# Side-chain changes in an antibody Fv modelled against an ArsR-family regulator

The target was an ArsR-family transcriptional regulator from Pseudonocardiaceae.

Target sequence: MATSGRTDVAPVRAVRTLESDEHAAQLFKALADPVRIRLVRLVRTAANGEECFCGLSTEFDMPQPSLSHHLSVLVKAGVLSRERRGTWSWYRVCPEAWQALSAILEPGGLLVRRPATEPDSCR

Starting Fv, numbered sequentially along each chain: VH: EVQLVESGGGLVQPGGSLRLSCAASGFTLGVYLMNWVRQAPGKGLEWVSYIDSQYGDIYYADSVKGRFTISRDNAKNSLYLQMNSLRAEDTAVYYCARLEFSKKSPGEIELKMYWGQGTLVTVSS VL: DIVMTQSPLSLPVTPGEPASISCRSSQSLLLSKGIQSLDWYLQKPGQSPQLLIYLASKRDSGVPDRFSGSGSGTDFTLKISRVEAEDVGVYYCMQSADFITFGQGTRLEIK

Predicted starting complex, target first:
Amino acid sequence: MATSGRTDVAPVRAVRTLESDEHAAQLFKALADPVRIRLVRLVRTAANGEECFCGLSTEFDMPQPSLSHHLSVLVKAGVLSRERRGTWSWYRVCPEAWQALSAILEPGGLLVRRPATEPDSCR
Amino acid sequence: EVQLVESGGGLVQPGGSLRLSCAASGFTLGVYLMNWVRQAPGKGLEWVSYIDSQYGDIYYADSVKGRFTISRDNAKNSLYLQMNSLRAEDTAVYYCARLEFSKKSPGEIELKMYWGQGTLVTVSS
Amino acid sequence: DIVMTQSPLSLPVTPGEPASISCRSSQSLLLSKGIQSLDWYLQKPGQSPQLLIYLASKRDSGVPDRFSGSGSGTDFTLKISRVEAEDVGVYYCMQSADFITFGQGTRLEIK
């Protein structure tokens, strides 16, 4: 019963802002690495907007466990989605992550304003 | 050096069960695609199952689905194959194998399977 | 499943002469960036399989240059320019584009 005597209209917005701040931080932490930036660019610019682990590995001079780690960071943060197709995983950029990042970086924009849609396009 | 050592093979009656182990050394098993491959006496190679690295996706050949279970224990750096409802056609040498996809040089990649020595499973009455 | 078909299944060869083994897949083995996900293995008597050729055409370290691989998509060939006695064994092609499957094997013998 902590609402007695309150007259402001902002508590719901403050809660969503705090959750959006944490989500935005997770997205930026996932992208705060030159390898991961390059991975996102390679996936986004790939022929059908998707690229297999096999193709991504041709672009980096690093062991498989290191590249797999970078990809897993991006997938866990919701920047990329992963689909297993037999032996190989295929990756796509999650539209939701782009929408969130764009909303933060726009002039006058702060954090993710609200979900634009509810479809789980990133799994 | 990279080593895979299988164990747990032996003689078992049809309908029985057996658990194979594969101890890995020289690498961290949990970050690679790990496989079981078998070879019946005088026959060719047959892929049985794999488990992928980070996501734990598991797949089986149709011939063993519902009877075999692949698993790993990252703390022990070991791969396992639980084989139930064994049949005579399951008689084979079972190999633990690591599929490696790595970069050899700029623009050059490798995709290669590393094999253990195998362990013999005989299913006979 | 991708079916891998080898021919011939038995290959007697006179020492010093060439040998050729064909492998055909039921689906394309081509992945992104021109990657042909086909390997060739040799299993010598009493041994585990050993890699000869990966990515359809690349020789593994230490493999003699008399071995060469070629092909793309669904048709692949392993060639041995001059067969030696140590080349005796069973040759397998393997695909890793969609799960893993092997050809039936080609037994190479000195006649």

All structures and outcomes were computed predictions, and none was measured experimentally.

## Trial 1

Changing VH Phe101 to Leu and VL Asp60 to Phe was favored by the calculation, giving a new baseline. In CDR-H3, the smaller leucine retained contact with target Cys54 and Trp88 and a backbone hydrogen bond to Gln64. It gave up target Phe53 and Ser57, although VH Ile109 now reached the latter. VL position 60 made no lasting contact with either side chain, and neither change could be credited alone.

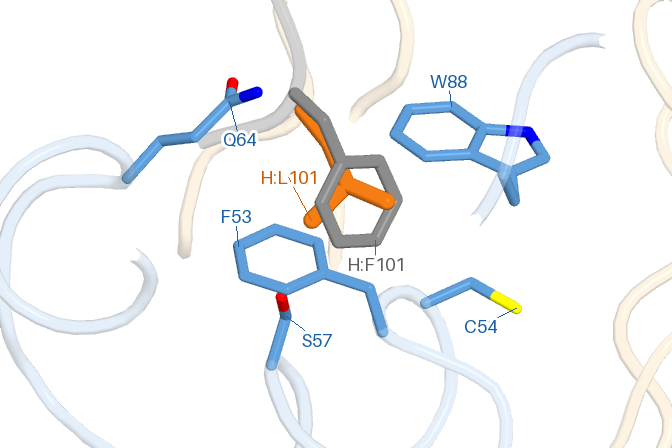
VH Phe101 to Leu near target Cys54, Gln64 and Trp88, with the old side chain gray, the new orange and target residues blue. Only one of the repeated predictions is pictured each time, with dashes for its possible hydrogen bonds; some don't hold up in repeat predictions, and the text doesn't count them.

## Trial 2

VH Lys103 to Met with VL Ala97 to Ser left the prediction essentially unchanged, and the baseline stood. Methionine traded a hydrogen bond to the target Phe60 backbone for packing against Ser57, Met62 and Pro63, while VL Ser97 remained peripheral. Losses elsewhere, including the hydrogen bond from VH Gln54 to target Ser72, may have offset this packing.

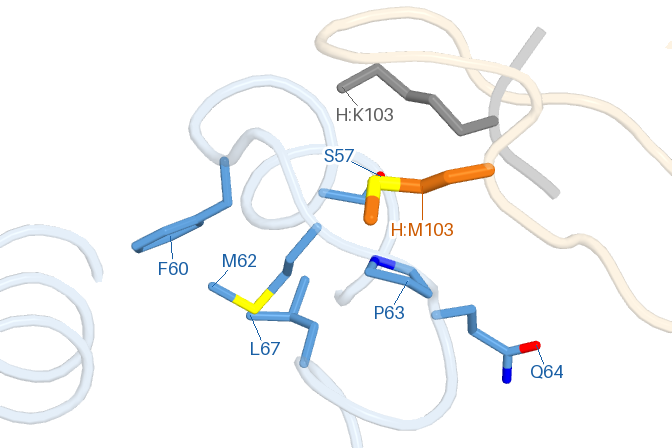
VH Lys103 to Met near target Ser57, Met62 and Pro63, with the old binder superimposed on the new pose.

## Trial 3

VH Tyr50 to Arg and VH Asp57 to Asn, both in CDR-H2, were strongly disfavored. No reliable complex emerged. The tyrosine had hydrogen-bonded to the target Gly86 backbone, and the aspartate had formed salt bridges with Arg82 and Arg84. Removing an acid and adding a base plausibly conflicted with this positive patch.

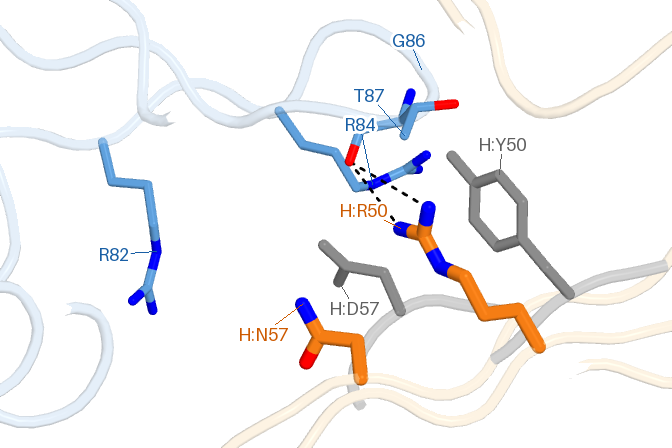
VH Tyr50 to Arg and VH Asp57 to Asn beside target Arg82, Arg84 and Gly86.

## Trial 4

The calculation was indifferent to VH Tyr55 to Trp combined with VH Lys103 to Met, so neither was retained. The larger ring extended from target Arg82 to Ser72 and Val75. Methionine lay along target Thr58 to Asp61, without lysine's backbone hydrogen bond, which may have cancelled any gain.

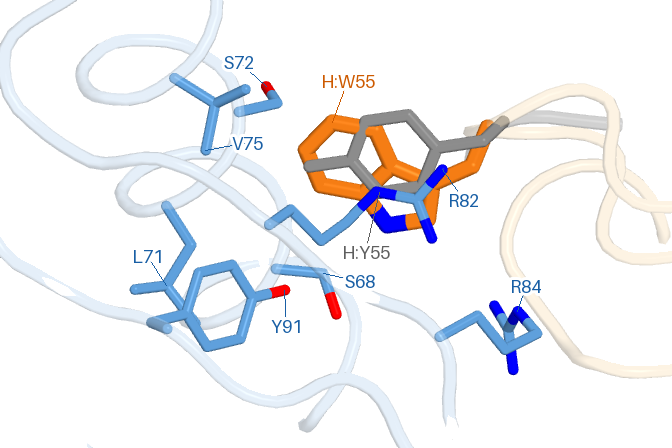
VH Tyr55 to Trp near target Ser72, Val75 and Arg82.

## Trial 5

VL Leu31 to Tyr and VL Lys33 to Arg were heavily disfavored, leaving no dependable pose. In CDR-L1, leucine had rested against target Cys54 and Trp88, and lysine had paired with Glu59. Since the charge was preserved, added bulk was a possible cause.

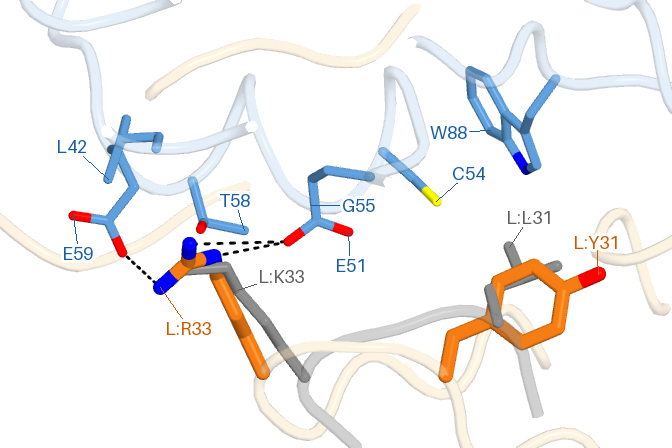
VL Leu31 to Tyr and VL Lys33 to Arg near target Cys54, Glu59 and Trp88.

## Trial 6

The calculation disfavored the combination of VH Tyr55 to Lys, VL Ser96 to Lys and VL Asp98 to Tyr. VH Lys55 lost contact with target Arg82, perhaps through charge repulsion. In CDR-L3, VL Lys96 preserved the backbone hydrogen bonds to target Thr87 and Trp88, and VL Tyr98 gained packing against Arg85, apparently without compensating.

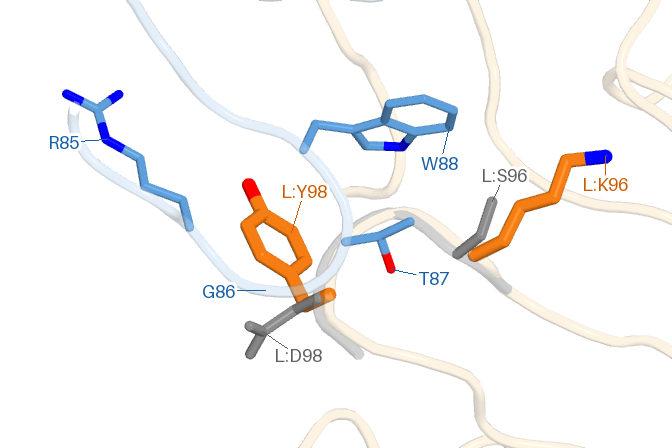
VL Ser96 to Lys and VL Asp98 to Tyr along target Arg85 to Trp88.

## Trial 7

VH Tyr32 to Asp, VH Leu33 to Ile and VH Lys103 to Arg were together disfavored. Arginine added a salt bridge with target Asp61, and isoleucine reached Arg84 and Thr87. However, aspartate abandoned tyrosine's faint contact with target Gln64 and Pro65, and VH Leu101 lost Cys54. An added salt bridge thus did not guarantee improvement.

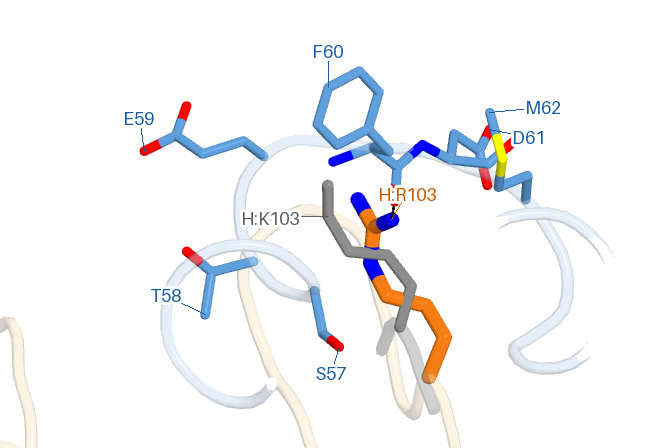
VH Lys103 to Arg near target Phe60 and Asp61.

## Trial 8

Introducing VH Asp52 to Ser, VH Tyr55 to Arg and VL Ile35 to Pro was sharply disfavored. The complex could not be modelled with confidence. The changes removed the acid paired with target Arg84, put a base where tyrosine had met Arg82, and replaced a residue touching Cys54. Any of these could have contributed.

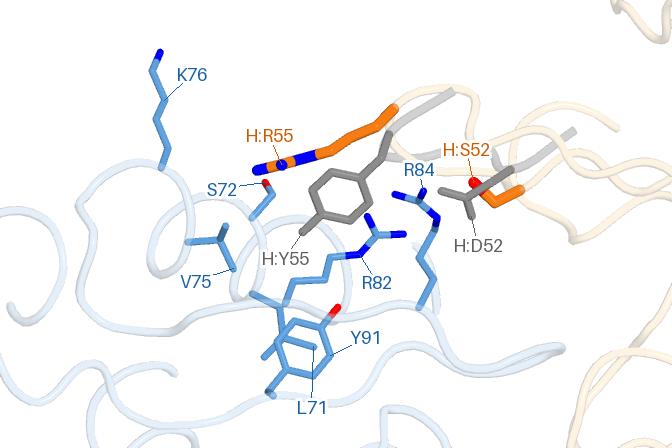
VH Asp52 to Ser and VH Tyr55 to Arg near target Arg82 and Arg84.

## Trial 9

A design with VH Tyr32 to Trp, VH Tyr50 to Arg and VH Leu99 to Asp was disfavored. Tryptophan sat more firmly against target Gln64 and Pro65, while aspartate only grazed Gln64. Arginine touched target Thr87 but lost tyrosine's hydrogen bond to Gly86, again suggesting a poor fit at VH position 50.

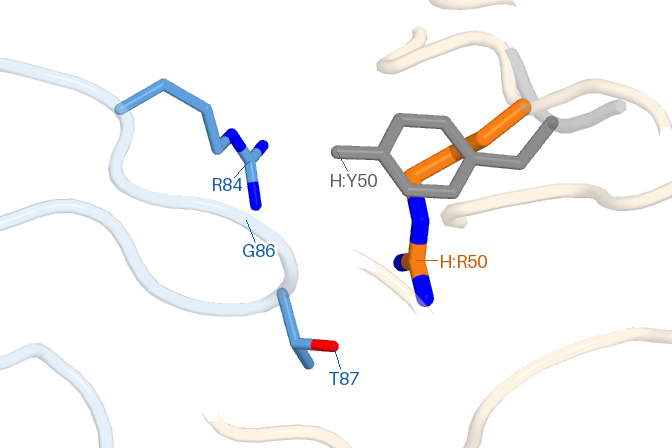
VH Tyr50 to Arg near target Arg84, Gly86 and Thr87.

## Trial 10

Pairing VH Tyr50 to Lys with VH Tyr55 to Val was strongly disfavored. Lysine kept the hydrogen bond to target Gly86 but not the ring's packing against Gly86 and Thr87, and valine scarcely reached Arg82. That bond alone seemed insufficient to replace the aromatic surfaces.

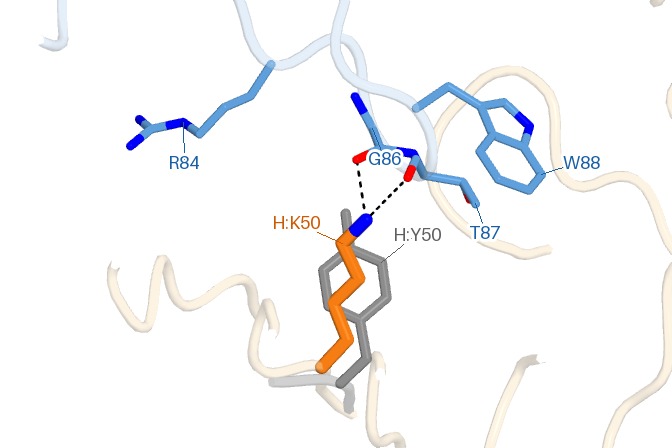
VH Tyr50 to Lys near target Arg84, Gly86 and Thr87.

## Trial 11

The calculation disfavored VH Tyr50 to Trp, VH Gln54 to Tyr and VH Tyr55 to Val. Tryptophan met target Arg84 instead of the Gly86 backbone, and valine again fell short of Arg82. VH Tyr54 merely brushed target His69, forfeiting glutamine's packing against Ser68 and hydrogen bond to Ser72. These losses probably outweighed the new contact.

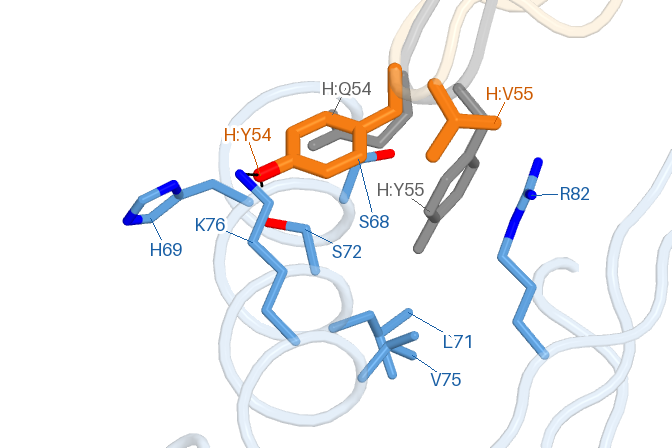
VH Gln54 to Tyr and VH Tyr55 to Val near target Ser68, His69, Ser72 and Arg82.

## Trial 12

Changing VH Tyr32 to Phe and VH Ile109 to Pro was disfavored. Neither replacement held a persistent contact. Isoleucine had lain against target Ser57 and Thr58, so its removal, or proline's constraint on CDR-H3, seemed likelier to matter than losing the marginal tyrosine contact.

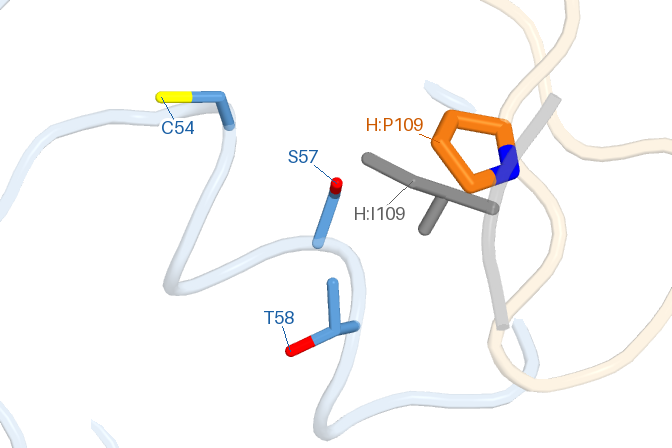
VH Ile109 to Pro near target Ser57 and Thr58.

## Trial 13

VH Tyr55 to Trp with VL Ser96 to Thr was favored and became the baseline. Tryptophan again spanned target Ser72, Val75 and Arg82, offering a broad face to both helix and strand. Threonine preserved the backbone hydrogen bonds to target Thr87 and Trp88. Because the same tryptophan had appeared in a neutral trial, the gain could be assigned only to the pair.

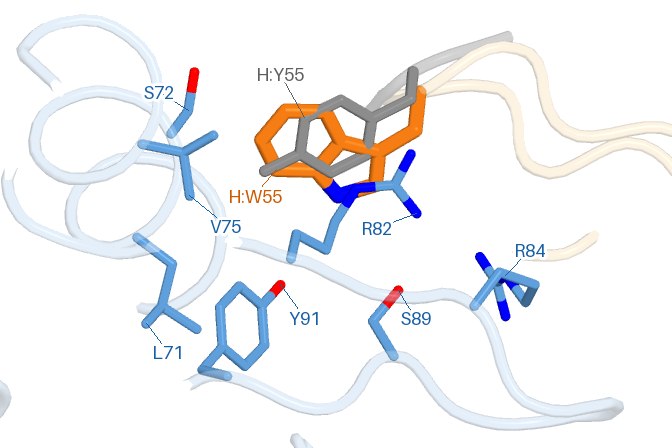
VH Tyr55 to Trp beside target Ser72, Val75 and Arg82.

## Trial 14

The calculation favored VH Lys103 to Met, VL Ser37 to Met and VL Ala97 to Ser, and all were carried forward. VH Met103 exchanged lysine's backbone hydrogen bond for a largely nonpolar site among target Ser57, Phe60, Met62, Gln64 and Leu67. VL Met37 reached target Trp88, which serine had not steadily touched, while VL Ser97 stayed marginal. The contrast with trial 2 suggested a role for VL Met37, although the baseline also differed.

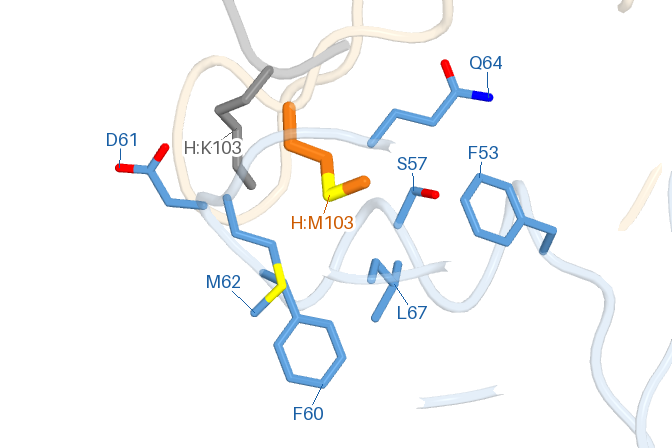
VH Lys103 to Met among target Ser57, Phe60, Met62, Gln64 and Leu67.

## Trial 15

VH Tyr50 to Arg with VL Leu31 to His was markedly disfavored. Arginine hydrogen-bonded to target Gly86 and Thr87 but brought positive charge close to Arg84, whose salt bridge with VH Asp57 disappeared. Histidine retained target Cys54 but lost Trp88. Repulsion and reduced packing were both plausible causes.

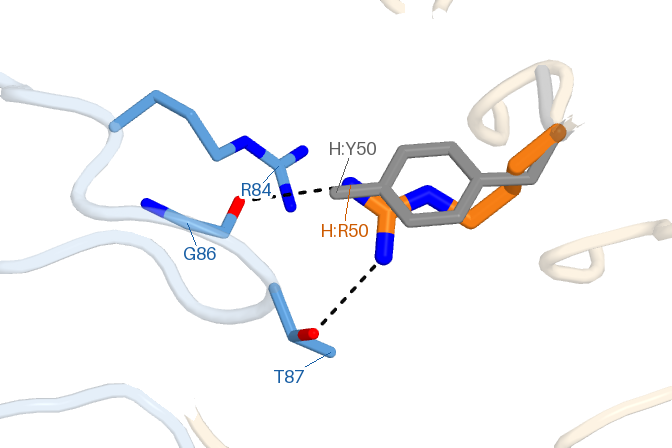
VH Tyr50 to Arg beside target Arg84, Gly86 and Thr87.

## The resulting design

The best design, from trial 14, was strongly favored over the starting Fv, with moderate confidence in its predicted interface. It carried VH Trp55, Leu101 and Met103, and VL Met37, Phe60, Thr96 and Ser97.

Final sequence: VH: EVQLVESGGGLVQPGGSLRLSCAASGFTLGVYLMNWVRQAPGKGLEWVSYIDSQWGDIYYADSVKGRFTISRDNAKNSLYLQMNSLRAEDTAVYYCARLELSMKSPGEIELKMYWGQGTLVTVSS VL: DIVMTQSPLSLPVTPGEPASISCRSSQSLLLSKGIQMLDWYLQKPGQSPQLLIYLASKRFSGVPDRFSGSGSGTDFTLKISRVEAEDVGVYYCMQTSDFITFGQGTRLEIK

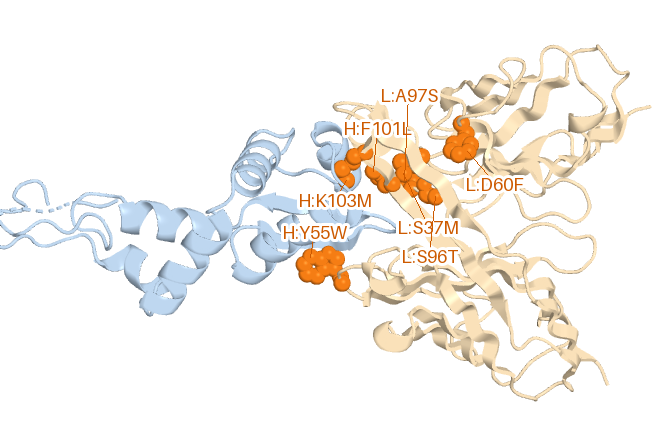
The final complex, with the target pale blue, the binder pale orange and changed side chains as orange spheres.

Although no change was tested alone, the predictions favored an acidic, aromatic CDR-H2 facing target Arg82 and Arg84: aspartates at VH 52 and 57, tyrosine at VH 50, and tryptophan or tyrosine at VH 55. Favored designs surrounded target Cys54 and Trp88 with aliphatic side chains, including VH Leu101, VL Leu31 and VL Met37. They kept VH Gln54 near target Ser72, VH Ile109 against Thr58, VL Lys33 opposite Glu59, and a small residue at VL 96, whose backbone bonded to Thr87 and Trp88. Methionine at VH 103 suited the site near target Phe60 and Leu67, but accompanied improvement in only one combination.

The predictions argued against combinations containing positive charge at VH 50 or 55, loss of the CDR-H2 aspartates, valine at VH 55, rings at VL 31, or proline at VH 109 or VL 35.